# Designing a minibinder against a 4'-phosphopantetheinyl transferase

The target, a 4'-phosphopantetheinyl transferase from Stackebrandtia albiflava: MLSAMSTPIPLGECHVWSASPRPLPGVERWLAPEEGERRAAYRRDADRDRFTVGCVVTRVVLAAHLGVSPGEVPLRRDCRCGRPHGRPRLTVPGPCVSVSHSGGLVLVAVSTAGEVGVDVQECTPDPGVPVEAVMSAREAAGFRMTPPRARTAGFYTVWARKEAVLKATGDGLTVPMPHAEVTRPDRAAGVLRLAHRPDLPVGLWDLPVPPGYAGAVALLRPTPVPVEMRDADALLDRYVTPAG

The starting binder, 68 residues long: MESAYEKLRGKNFIALFVMLADKNGVDISDLSDEDTDDFDDPDSDAQKEIREKYPDLVEEIKELVEEM

Modelled complex:
């Protein structure tokens, strides 16, 4: 194993790994049985590739931290329903993780700086949801001032920011996005109000994702830390044989 | 012919569901906490649970989407 070449991630760091979805031949040997079942259940290749890349990047990064093989990483995906499709968590001390994918991007956040949530969304010209599904009345009033050319990107910026926050807090599906108020899309990312948890400190950052996407990461901590982007495509090339 | 509802992305479906549950005062605190990025799969357990447990809200989603 690579234990002599592996080092733990220092405390107080947040890394966001970015990859494109792609086939990864041979990686099923690293997946837990329930991850393998989930992977096999996807009917569309694109959905399967996004899920698989997310799993593999998570396992490879955590394996390097722990000094084990990717298949030995002790992950669980507990969910209230009793089935293993919840967020990945280590069963031993170690970093917190969050995974998000959309379109041609997969993001994996790995944090020794507190609980983490990450979200990425491909921006489509007609989002298909009303503003009030995402924004409070206060936020919507400010958003109506957004020039037409900036509305789609701004809408998804706010959406990604709120999803990241609610993933970091662990509130899942049960807290409406308007209850987590964030800064205007043309301002630096920040949490303004969490109606359900008014004193919880949450840091929030936009991510440098390609045009046509919005991405954000949130950390449950009172003080900022640098958020470092990492190249998961390069990581996968080193650890996984490319499809031929 | 695929309807607007049948084309709806999973994240969009969940966002509409949560908004309407909140507006209608429907308690959804016992729903599974499945990772929302798995909602690209139309067979996700959370989406199946919503359709089974909250058919009136799902009908409201369909009506809203067809009018948008």
């Amino acid at each position: 194993m690579l234990s002599a070449m592996s080092t733990p991630i220092p405390l107080g760091e947040c890394h966001v790994w970015s990859a494109s979805p792609r086939p990864l031949p041979g990686v099923e040997r690293w997946l837990a049985p329930e991850e393998g079942e989930r992977r096999a259940a996807y009917r569309r290749d694109a959905d399967r590739d996004r899920f698989t890349v997310g799993c593999v990047v998570t396992r490879v990064v955590l394996a390097a931290h722990l000094g084990v093989s990717p298949g030995e990483v002790p992950l669980r995906r507990d969910c209230r329903c009793g089935r293993p499709h919840g967020r990945p968590r280590l069963t031993v001390p170690g970093p917190c993780v969050s995974v998000s994918h959309s379109g041609g991007l997969v993001l994996v956040a790995v944090s020794t700086a507190g609980e983490v949530g990450v979200d990425v969304q491909e921006c489509t010209p007609d989002p298909g949801v009303p503003v009030e599904a995402v924004m409070s009345a206060r936020e919507a009033a400010g958003f109506r001032m957004t020039p037409p050319r900036a509305r789609t990107a701004g809408f998804y910026t706010v959406w990604a920011r709120k999803e990241a926050v609610l993933k970091a807090t662990g509130d899942g599906l049960t807290v409406p996005m308007p209850h987590a108020e964030v800064t205007r899309p043309d301002r630096a990312a920040g949490v303004l109000r969490l109606a359900h948890r008014p004193d919880l400190p949450v840091g929030l950052w936009d991510l440098p994702v390609p045009p046509g996407y919005a991405g954000a990461v949130a950390l449950l901590r009172p003080t900022p830390v640098p958020v470092e982007m990492r190249d998961a495509d390069a990581l996968l090339d080193r650890y996984v044989t490319p499809a031929g | 012919m695929e309807s607007a509802y049948e084309k709806l992305r999973g994240k969009n479906f969940i966002a509409l569901f949560v908004m309407l549950a909140d507006k209608n005062g429907v308690d959804i605190s016992d729903l599974s906490d499945e990772d929302t990025d798995d909602f690209d799969d139309p067979d996700s357990d959370a989406q199946k649970e919503i359709r089974e447990k909250y058919p009136d809200l799902v009908e409201e989603i369909k009506e809203l989407v067809e009018e948008m």

Every structure and binding effect described here is computed rather than measured.

## The site

The target offers a basic region that includes Arg38, Arg50, Arg80, Arg83, Arg87 and Lys167, with His85 among them. It also has two largely nonpolar patches, one at Val129 and Pro130, the other around Leu173 and Pro176.

The binder's first helix lies across both patches, and its Lys11 forms a salt bridge with target Asp119. An acid-rich stretch, binder residues 33 to 45, runs through the basic region. Each variant is built on the running best, initially the starting binder, and compared with it.

## D41I/M68Q

Predicted binding after D41I/M68Q is on par with that of the running best, so neither substitution is kept. In a binder loop, Ile41 preserves the contact with target Tyr42 and adds Ala41. At the binder's tail, Gln68 gives up methionine's contacts with target Gly128, Val129 and Pro130. Either both changes matter little or they offset each other.

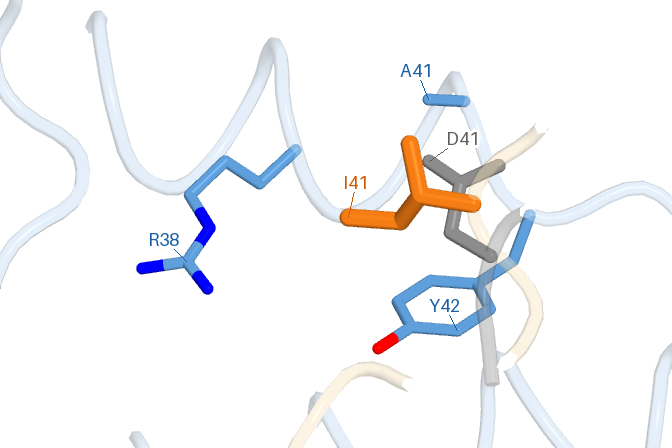
D41I beside target Arg38, Ala41 and Tyr42, with the old side chain gray, the new one orange and target residues blue. Only one of the repeated predictions is pictured each time, with dashes for its possible hydrogen bonds; the text follows the consensus of the predictions, so the two can differ.

## L16E/D22E/I28T/E34I

After L16E/D22E/I28T/E34I, the binder is predicted to bind more loosely and is set aside. In the first helix, Glu16 only grazes target Val129 and Pro130, where leucine sat snugly. Binder Thr28 trades contact with target Thr174 for a backbone hydrogen bond to Leu173. Glu22 gains a hydrogen bond to target His179, and Ile34 adds target Cys79 and Leu173. Putting a charge against a nonpolar patch at position 16 is one plausible cost.

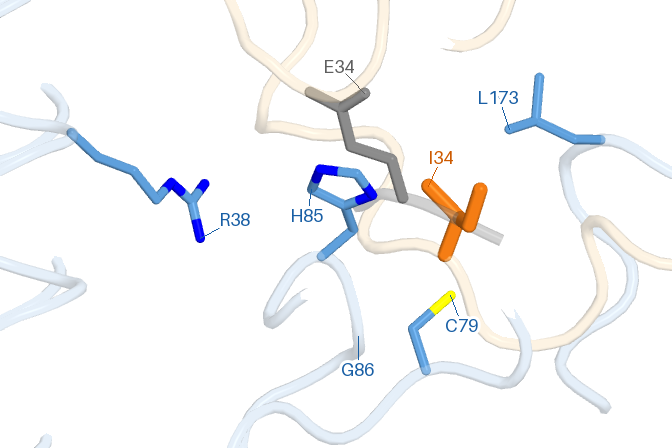
E34I near target Cys79, His85 and Leu173.

## A15V/V18I/D30E/D35E

Put simply, A15V/V18I/D30E/D35E is expected to make this binder stick much as before, and the running best stands. Binder Val15 reaches target Met177, Ile18 adds Leu173, and Glu30 remains peripheral. The longer Glu35 forms a salt bridge with target Arg87, but binder Asp38 loses its bridge to target Arg38, which may cancel the gains.

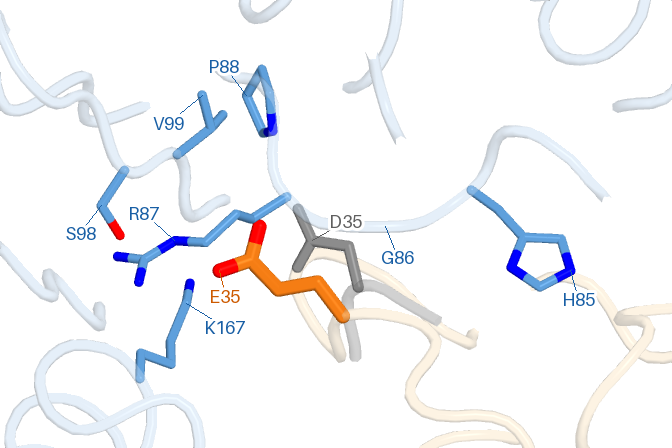
D35E near target His85, Arg87 and Lys167.

## A15M/E34R/D37W/F39L

Per the model, binding after A15M/E34R/D37W/F39L moves downward, so the variant is dropped. In the binder's second helix, Asp37 had bonded to target Ser100 and Lys167, and Phe39 had rested against Leu173. Neither replacement holds a steady contact. Binder Arg34 leaves target His85 for Leu173, while Met15 fits against Ala133, Trp159 and Met177. Removing two acids and adding an arginine probably suits this basic region poorly.

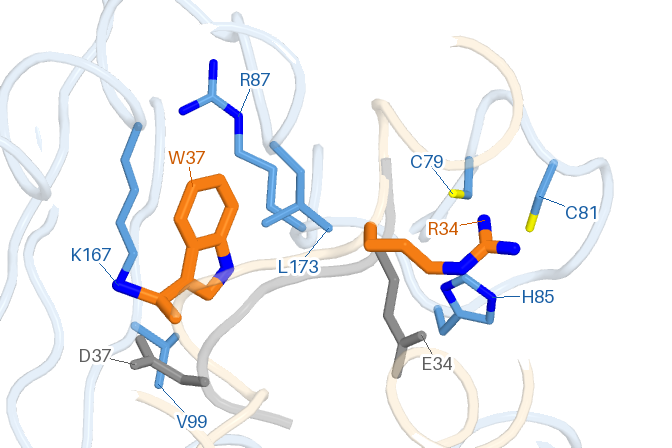
D37W and E34R near target His85, Arg87, Lys167 and Leu173.

## L16E/M19R/I28T/S32I

Under L16E/M19R/I28T/S32I, the predicted interface becomes far weaker, and nothing is kept. The binder can no longer be placed reliably, so its new contacts are unknown. Previously, its Leu16 and Met19 flanked target Pro130, Ile28 met Thr174, and Ser32 met Cys81. Charging two nonpolar residues on the first helix's binding face is a likely cause, though not an isolated one.

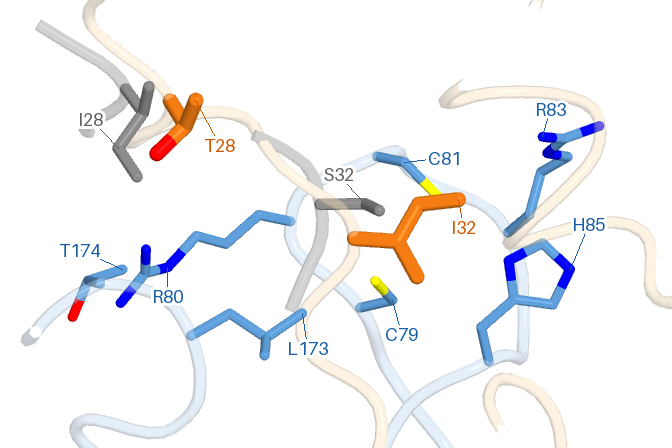
S32I and I28T with target Arg80, Cys81, Leu173 and Thr174.

## V18W/S32L

With V18W/S32L included, the binder is expected to underperform the running best, which stays. Binder Trp18 retains target Pro176 and adds Thr174, while Leu32 moves from target Cys81 to Leu173. The whole binder shifts, and its Asp22, Ile28 and Asp35 lose contacts with target Pro176, Thr174 and His85, respectively. The added bulk may not fit the original orientation.

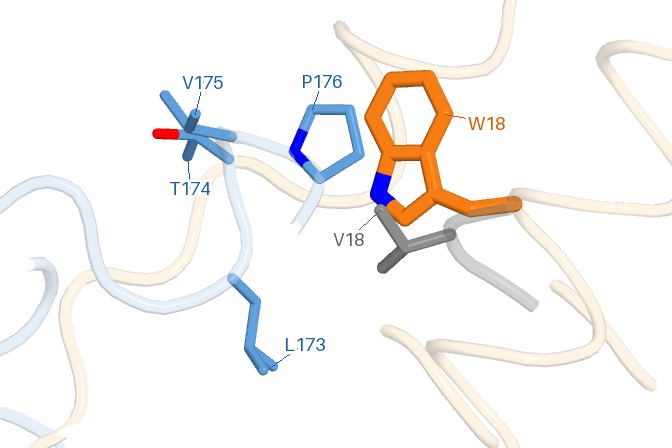
V18W beside target Leu173, Thr174 and Pro176.

## K11R/E34Y/D40E/M68Q

Predicted binding after K11R/E34Y/D40E/M68Q is better than that of the running best, and all four substitutions carry forward. Binder Arg11 keeps lysine's bonds to target Asp119 and Val120 while also touching Gln121 and Trp159. Tyr34 spans target Cys79 and His85. Glu40 retains the bridge to target Arg50 and adds a hydrogen bond to His101. Gln68 again lets go of the target. Three substitutions thus extend existing contacts, but none can be credited alone.

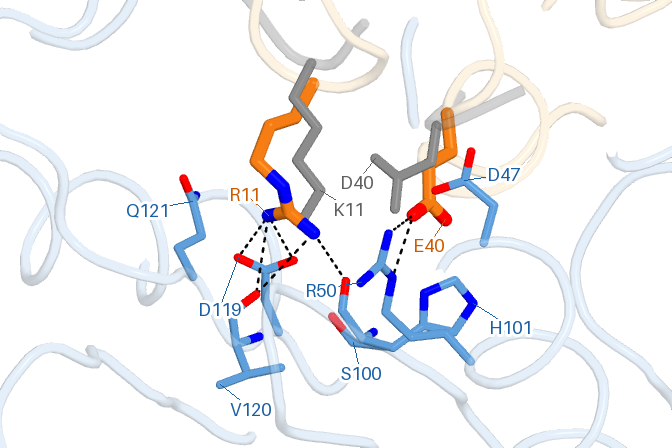
K11R and D40E with target Arg50, His101, Asp119, Val120 and Gln121.

## L16W/S32T/E40S/A46E

After L16W/S32T/E40S/A46E, the binder is predicted to bind about as before, so the running best is unchanged. Binder Trp16 covers target Val129 and Pro130, Thr32 hydrogen-bonds to Thr174, and Glu46 forms a salt bridge with Arg38. Binder Ser40 gives up target Arg50 and His101 but also removes a negative charge near Asp47. Gains and losses appear to balance.

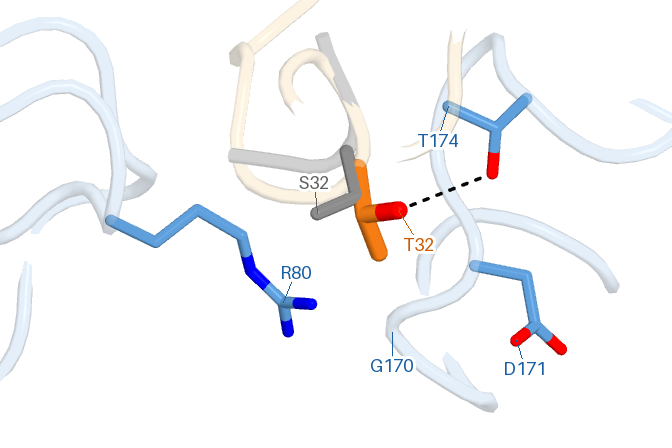
S32T near target Arg80, Asp171 and Thr174.

## A15F/D45S

A15F/D45S is expected to make this binder stick far less tightly, and it is discarded. Binder Phe15 extends beyond alanine's contact with target Trp159 to Glu163 and Met177. In the third helix, Ser45 keeps the hydrogen bond to target His85 but loses the salt bridge to Arg83. Crowding at position 15, the missing bridge, or both could be responsible.

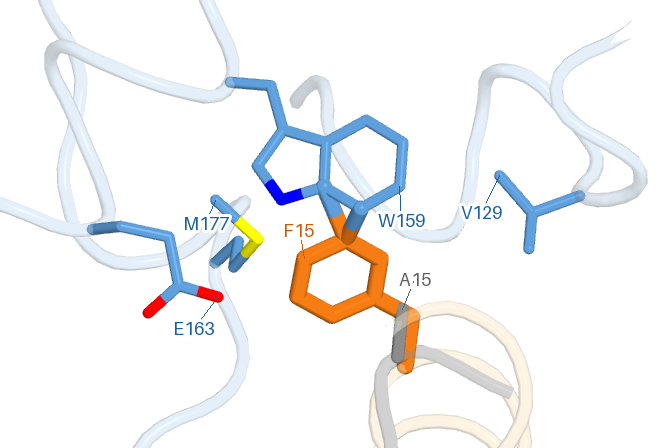
A15F beside target Trp159, Glu163 and Met177.

## A15I/D33S

Modelled binding after A15I/D33S moves downward, leaving the running best in place. Binder Ile15 adds target Ala133 and Met177, while binder Arg11 loses Trp159 and approaches the like-charged Lys167. Ser33 preserves aspartate's contacts with target Cys79 and the Arg80 backbone, though it removes an acid from a basic neighborhood. The contacts do not clearly explain the decline.

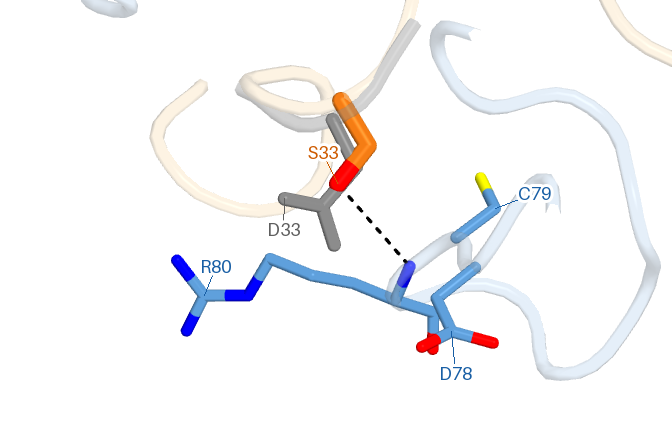
D33S near target Asp78, Cys79 and Arg80.

## N12E/D35E

Under N12E/D35E, the predicted interface becomes stronger, and this variant is the new running best. Binder Glu12 stays against target Val129 but loses asparagine's hydrogen bond to the Pro127 backbone. Glu35 switches its salt bridge from target Lys167 to Arg87 while still touching the lysine. Binder Arg9 and Thr36 gain hydrogen bonds to target Tyr156 and Glu163. D35E appeared earlier without a net gain, so any benefit may depend on its companions.

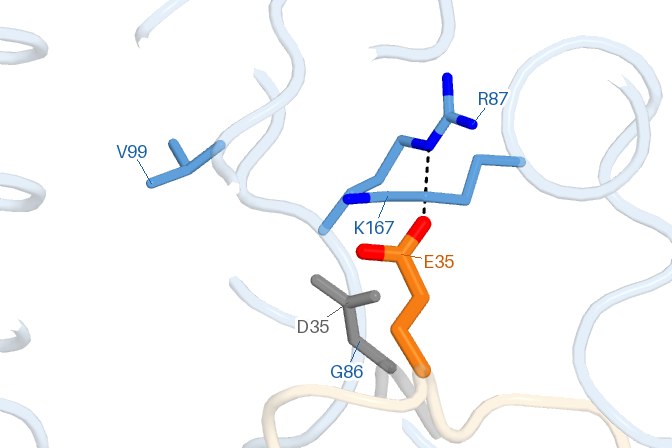
D35E among target Gly86, Arg87 and Lys167.

## L31Q/Y34M

With L31Q/Y34M, the binder is predicted to fall far behind the running best, so neither is kept. Position 31, in the binder's long loop, makes little contact as either residue. Met34 retains target His85 but loses Cys79, and neighboring Glu35 loses its bridge to target Arg87. The tyrosine or leucine may help hold the loop in shape, which would explain a large loss from few direct changes.

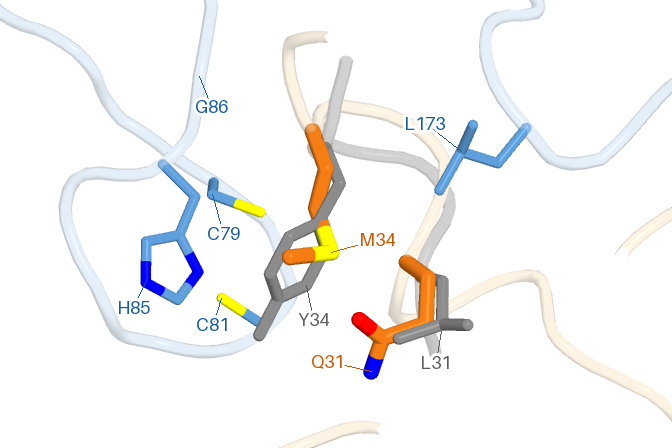
Y34M and L31Q near target Cys79, His85 and Leu173.

## I28Y/E40K

Predicted binding after I28Y/E40K is far worse than that of the running best, which stays. Binder Tyr28 keeps target Thr174 and adds Leu173. Lys40 still meets target His101, but a positive charge now replaces the partner of Arg50. Binder Glu35 also trades target Arg87 for Lys167. Since serine at position 40 was tolerated in another combination, charge reversal or the bulkier Tyr28 is a likelier cause than the lost Arg50 bridge alone.

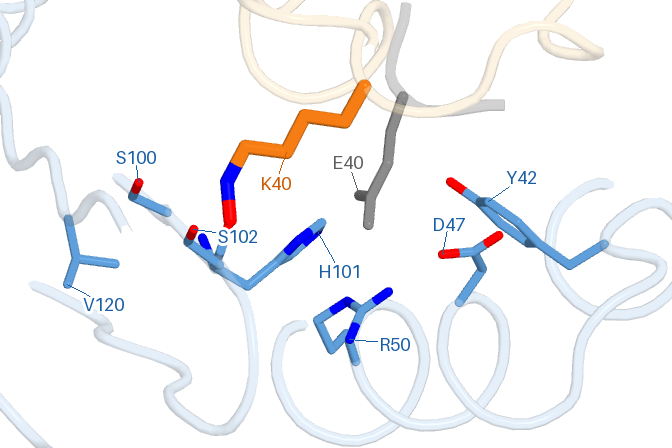
E40K near target Asp47, Arg50 and His101.

## V18I/E40V

After V18I/E40V, the binder is expected to bind more loosely and is not retained. Binder Ile18 touches the same target residues as valine, Leu173 and Pro176. Val40 abandons target Arg50 and His101 and merely leans against Asp47, while binder Glu35 loses target Gly86 and Lys167. Nothing obvious compensates for these losses.

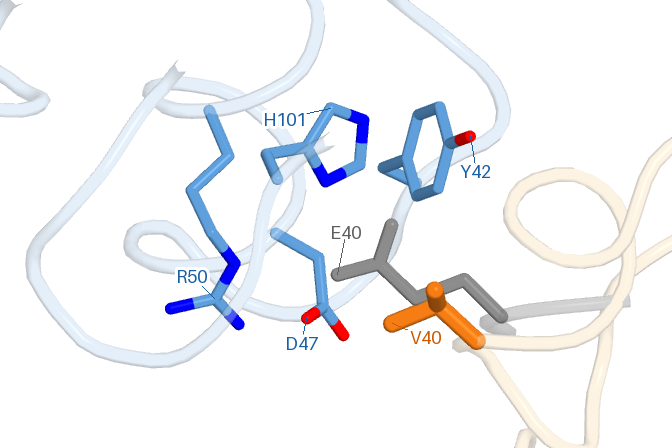
E40V beside target Asp47, Arg50 and His101.

## R9F/R11Q/F39T/D41E

R9F/R11Q/F39T/D41E is predicted to make this binder stick far less tightly, so it is dropped. Binder Phe9 loses arginine's hydrogen bonds to target Glu122 and Tyr156. Gln11 hydrogen-bonds to target Gln121 but gives up the Asp119 bridge. Thr39 leaves target Leu173, and Glu41 brings its charge close to target Asp47. Several anchors disappear together, so the cost cannot be assigned to one.

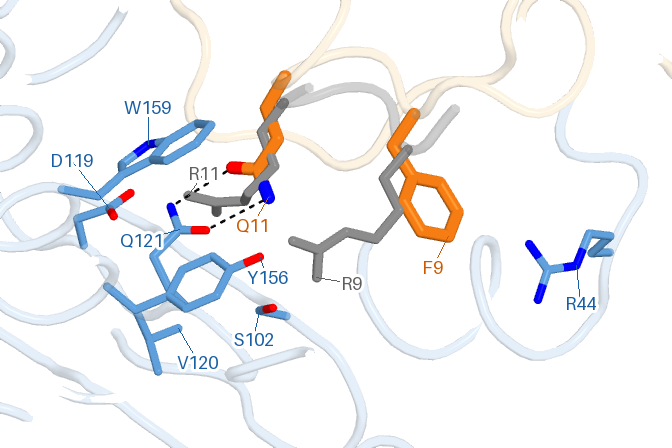
R11Q and R9F near target Asp119, Gln121, Tyr156 and Trp159.

## R11T/E40F

Per the model, binding after R11T/E40F moves neither up nor down appreciably, and the running best stands. The binder loses its salt bridges to target Asp119 and Arg50. In exchange, Thr11 touches target Trp159, Phe40 lies against target Arg38, Ala41 and Tyr42, and binder Asp37 pairs with Arg38. Neither lost bridge seems indispensable when other contacts take over.

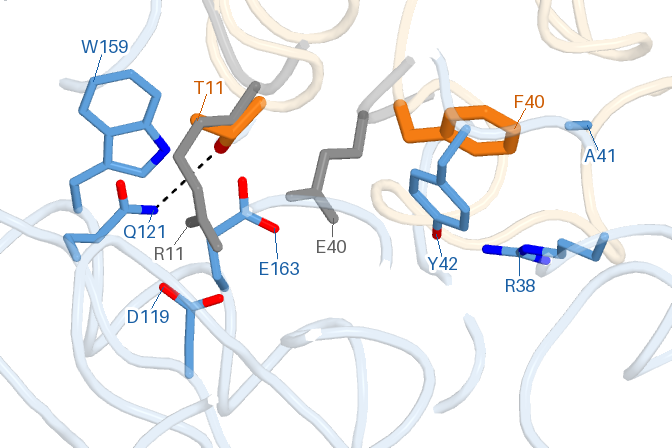
R11T and E40F with target Arg38, Ala41, Tyr42, Asp119 and Trp159.

## R11M/A15Y/D33W/D38Y

Under R11M/A15Y/D33W/D38Y, the predicted interface becomes weaker, and the variant is set aside. Binder Met11 exchanges target Asp119 for Trp159, and Tyr15 reaches several target residues, hydrogen-bonding to Glu163. Trp33 leaves target Cys79 and Arg80 for His85, while Tyr38 replaces a salt bridge to target Arg38 with a hydrogen bond. The added bulk apparently fails to repay the lost charge pairing.

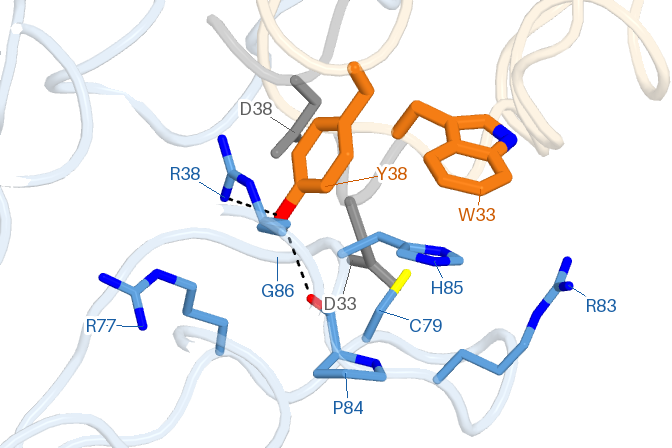
D38Y and D33W near target Arg38, Cys79, Pro84 and His85.

## The final design

The best design overall carries K11R/N12E/E34Y/D35E/D40E/M68Q. It is predicted to bind better than the starting binder, with a confidently modelled interface.

Its sequence: MESAYEKLRGREFIALFVMLADKNGVDISDLSDYETDDFEDPDSDAQKEIREKYPDLVEEIKELVEEQ

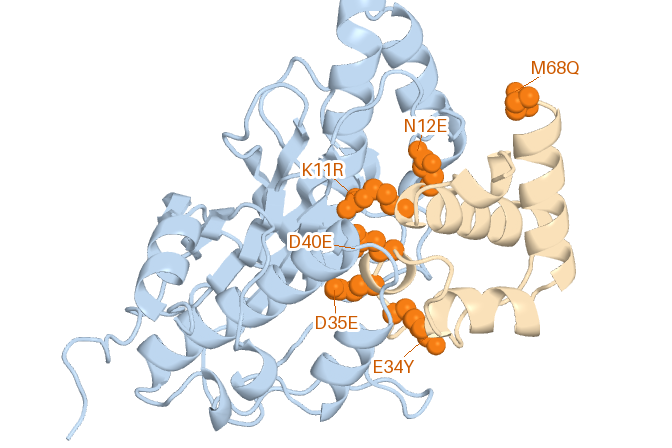
The final complex, with the target pale blue, the binder pale orange and side chains that differ from the start as orange spheres.

## What this target wants

Because substitutions came in groups, these preferences are inferences. The predictions favor an acidic binder segment against the target's arginines: Asp33 for Arg80, Glu35 for Arg87, Asp38 for Arg38 and Asp45 for Arg83. Within that segment, they favor aromatic rings at Tyr34, against target Cys79 and His85, and at Phe39, against Leu173.

They also favor nonpolar residues at binder positions 16, 18 and 19, covering the target's two patches, and isoleucine at 28. Binder Arg9 supplies hydrogen bonds to target Glu122 and Tyr156. Arg11 and Glu40 make salt bridges, though threonine and phenylalanine together perform comparably there. Methionine at 68 appears dispensable.

The predictions argue against anything larger than valine at binder position 15, a charge at 16 or 19, bulky residues at 18 and 32, and positive charges in the acidic segment. Extra contacts alone are a poor guide, since bulky substitutions often add them while predicted binding falls.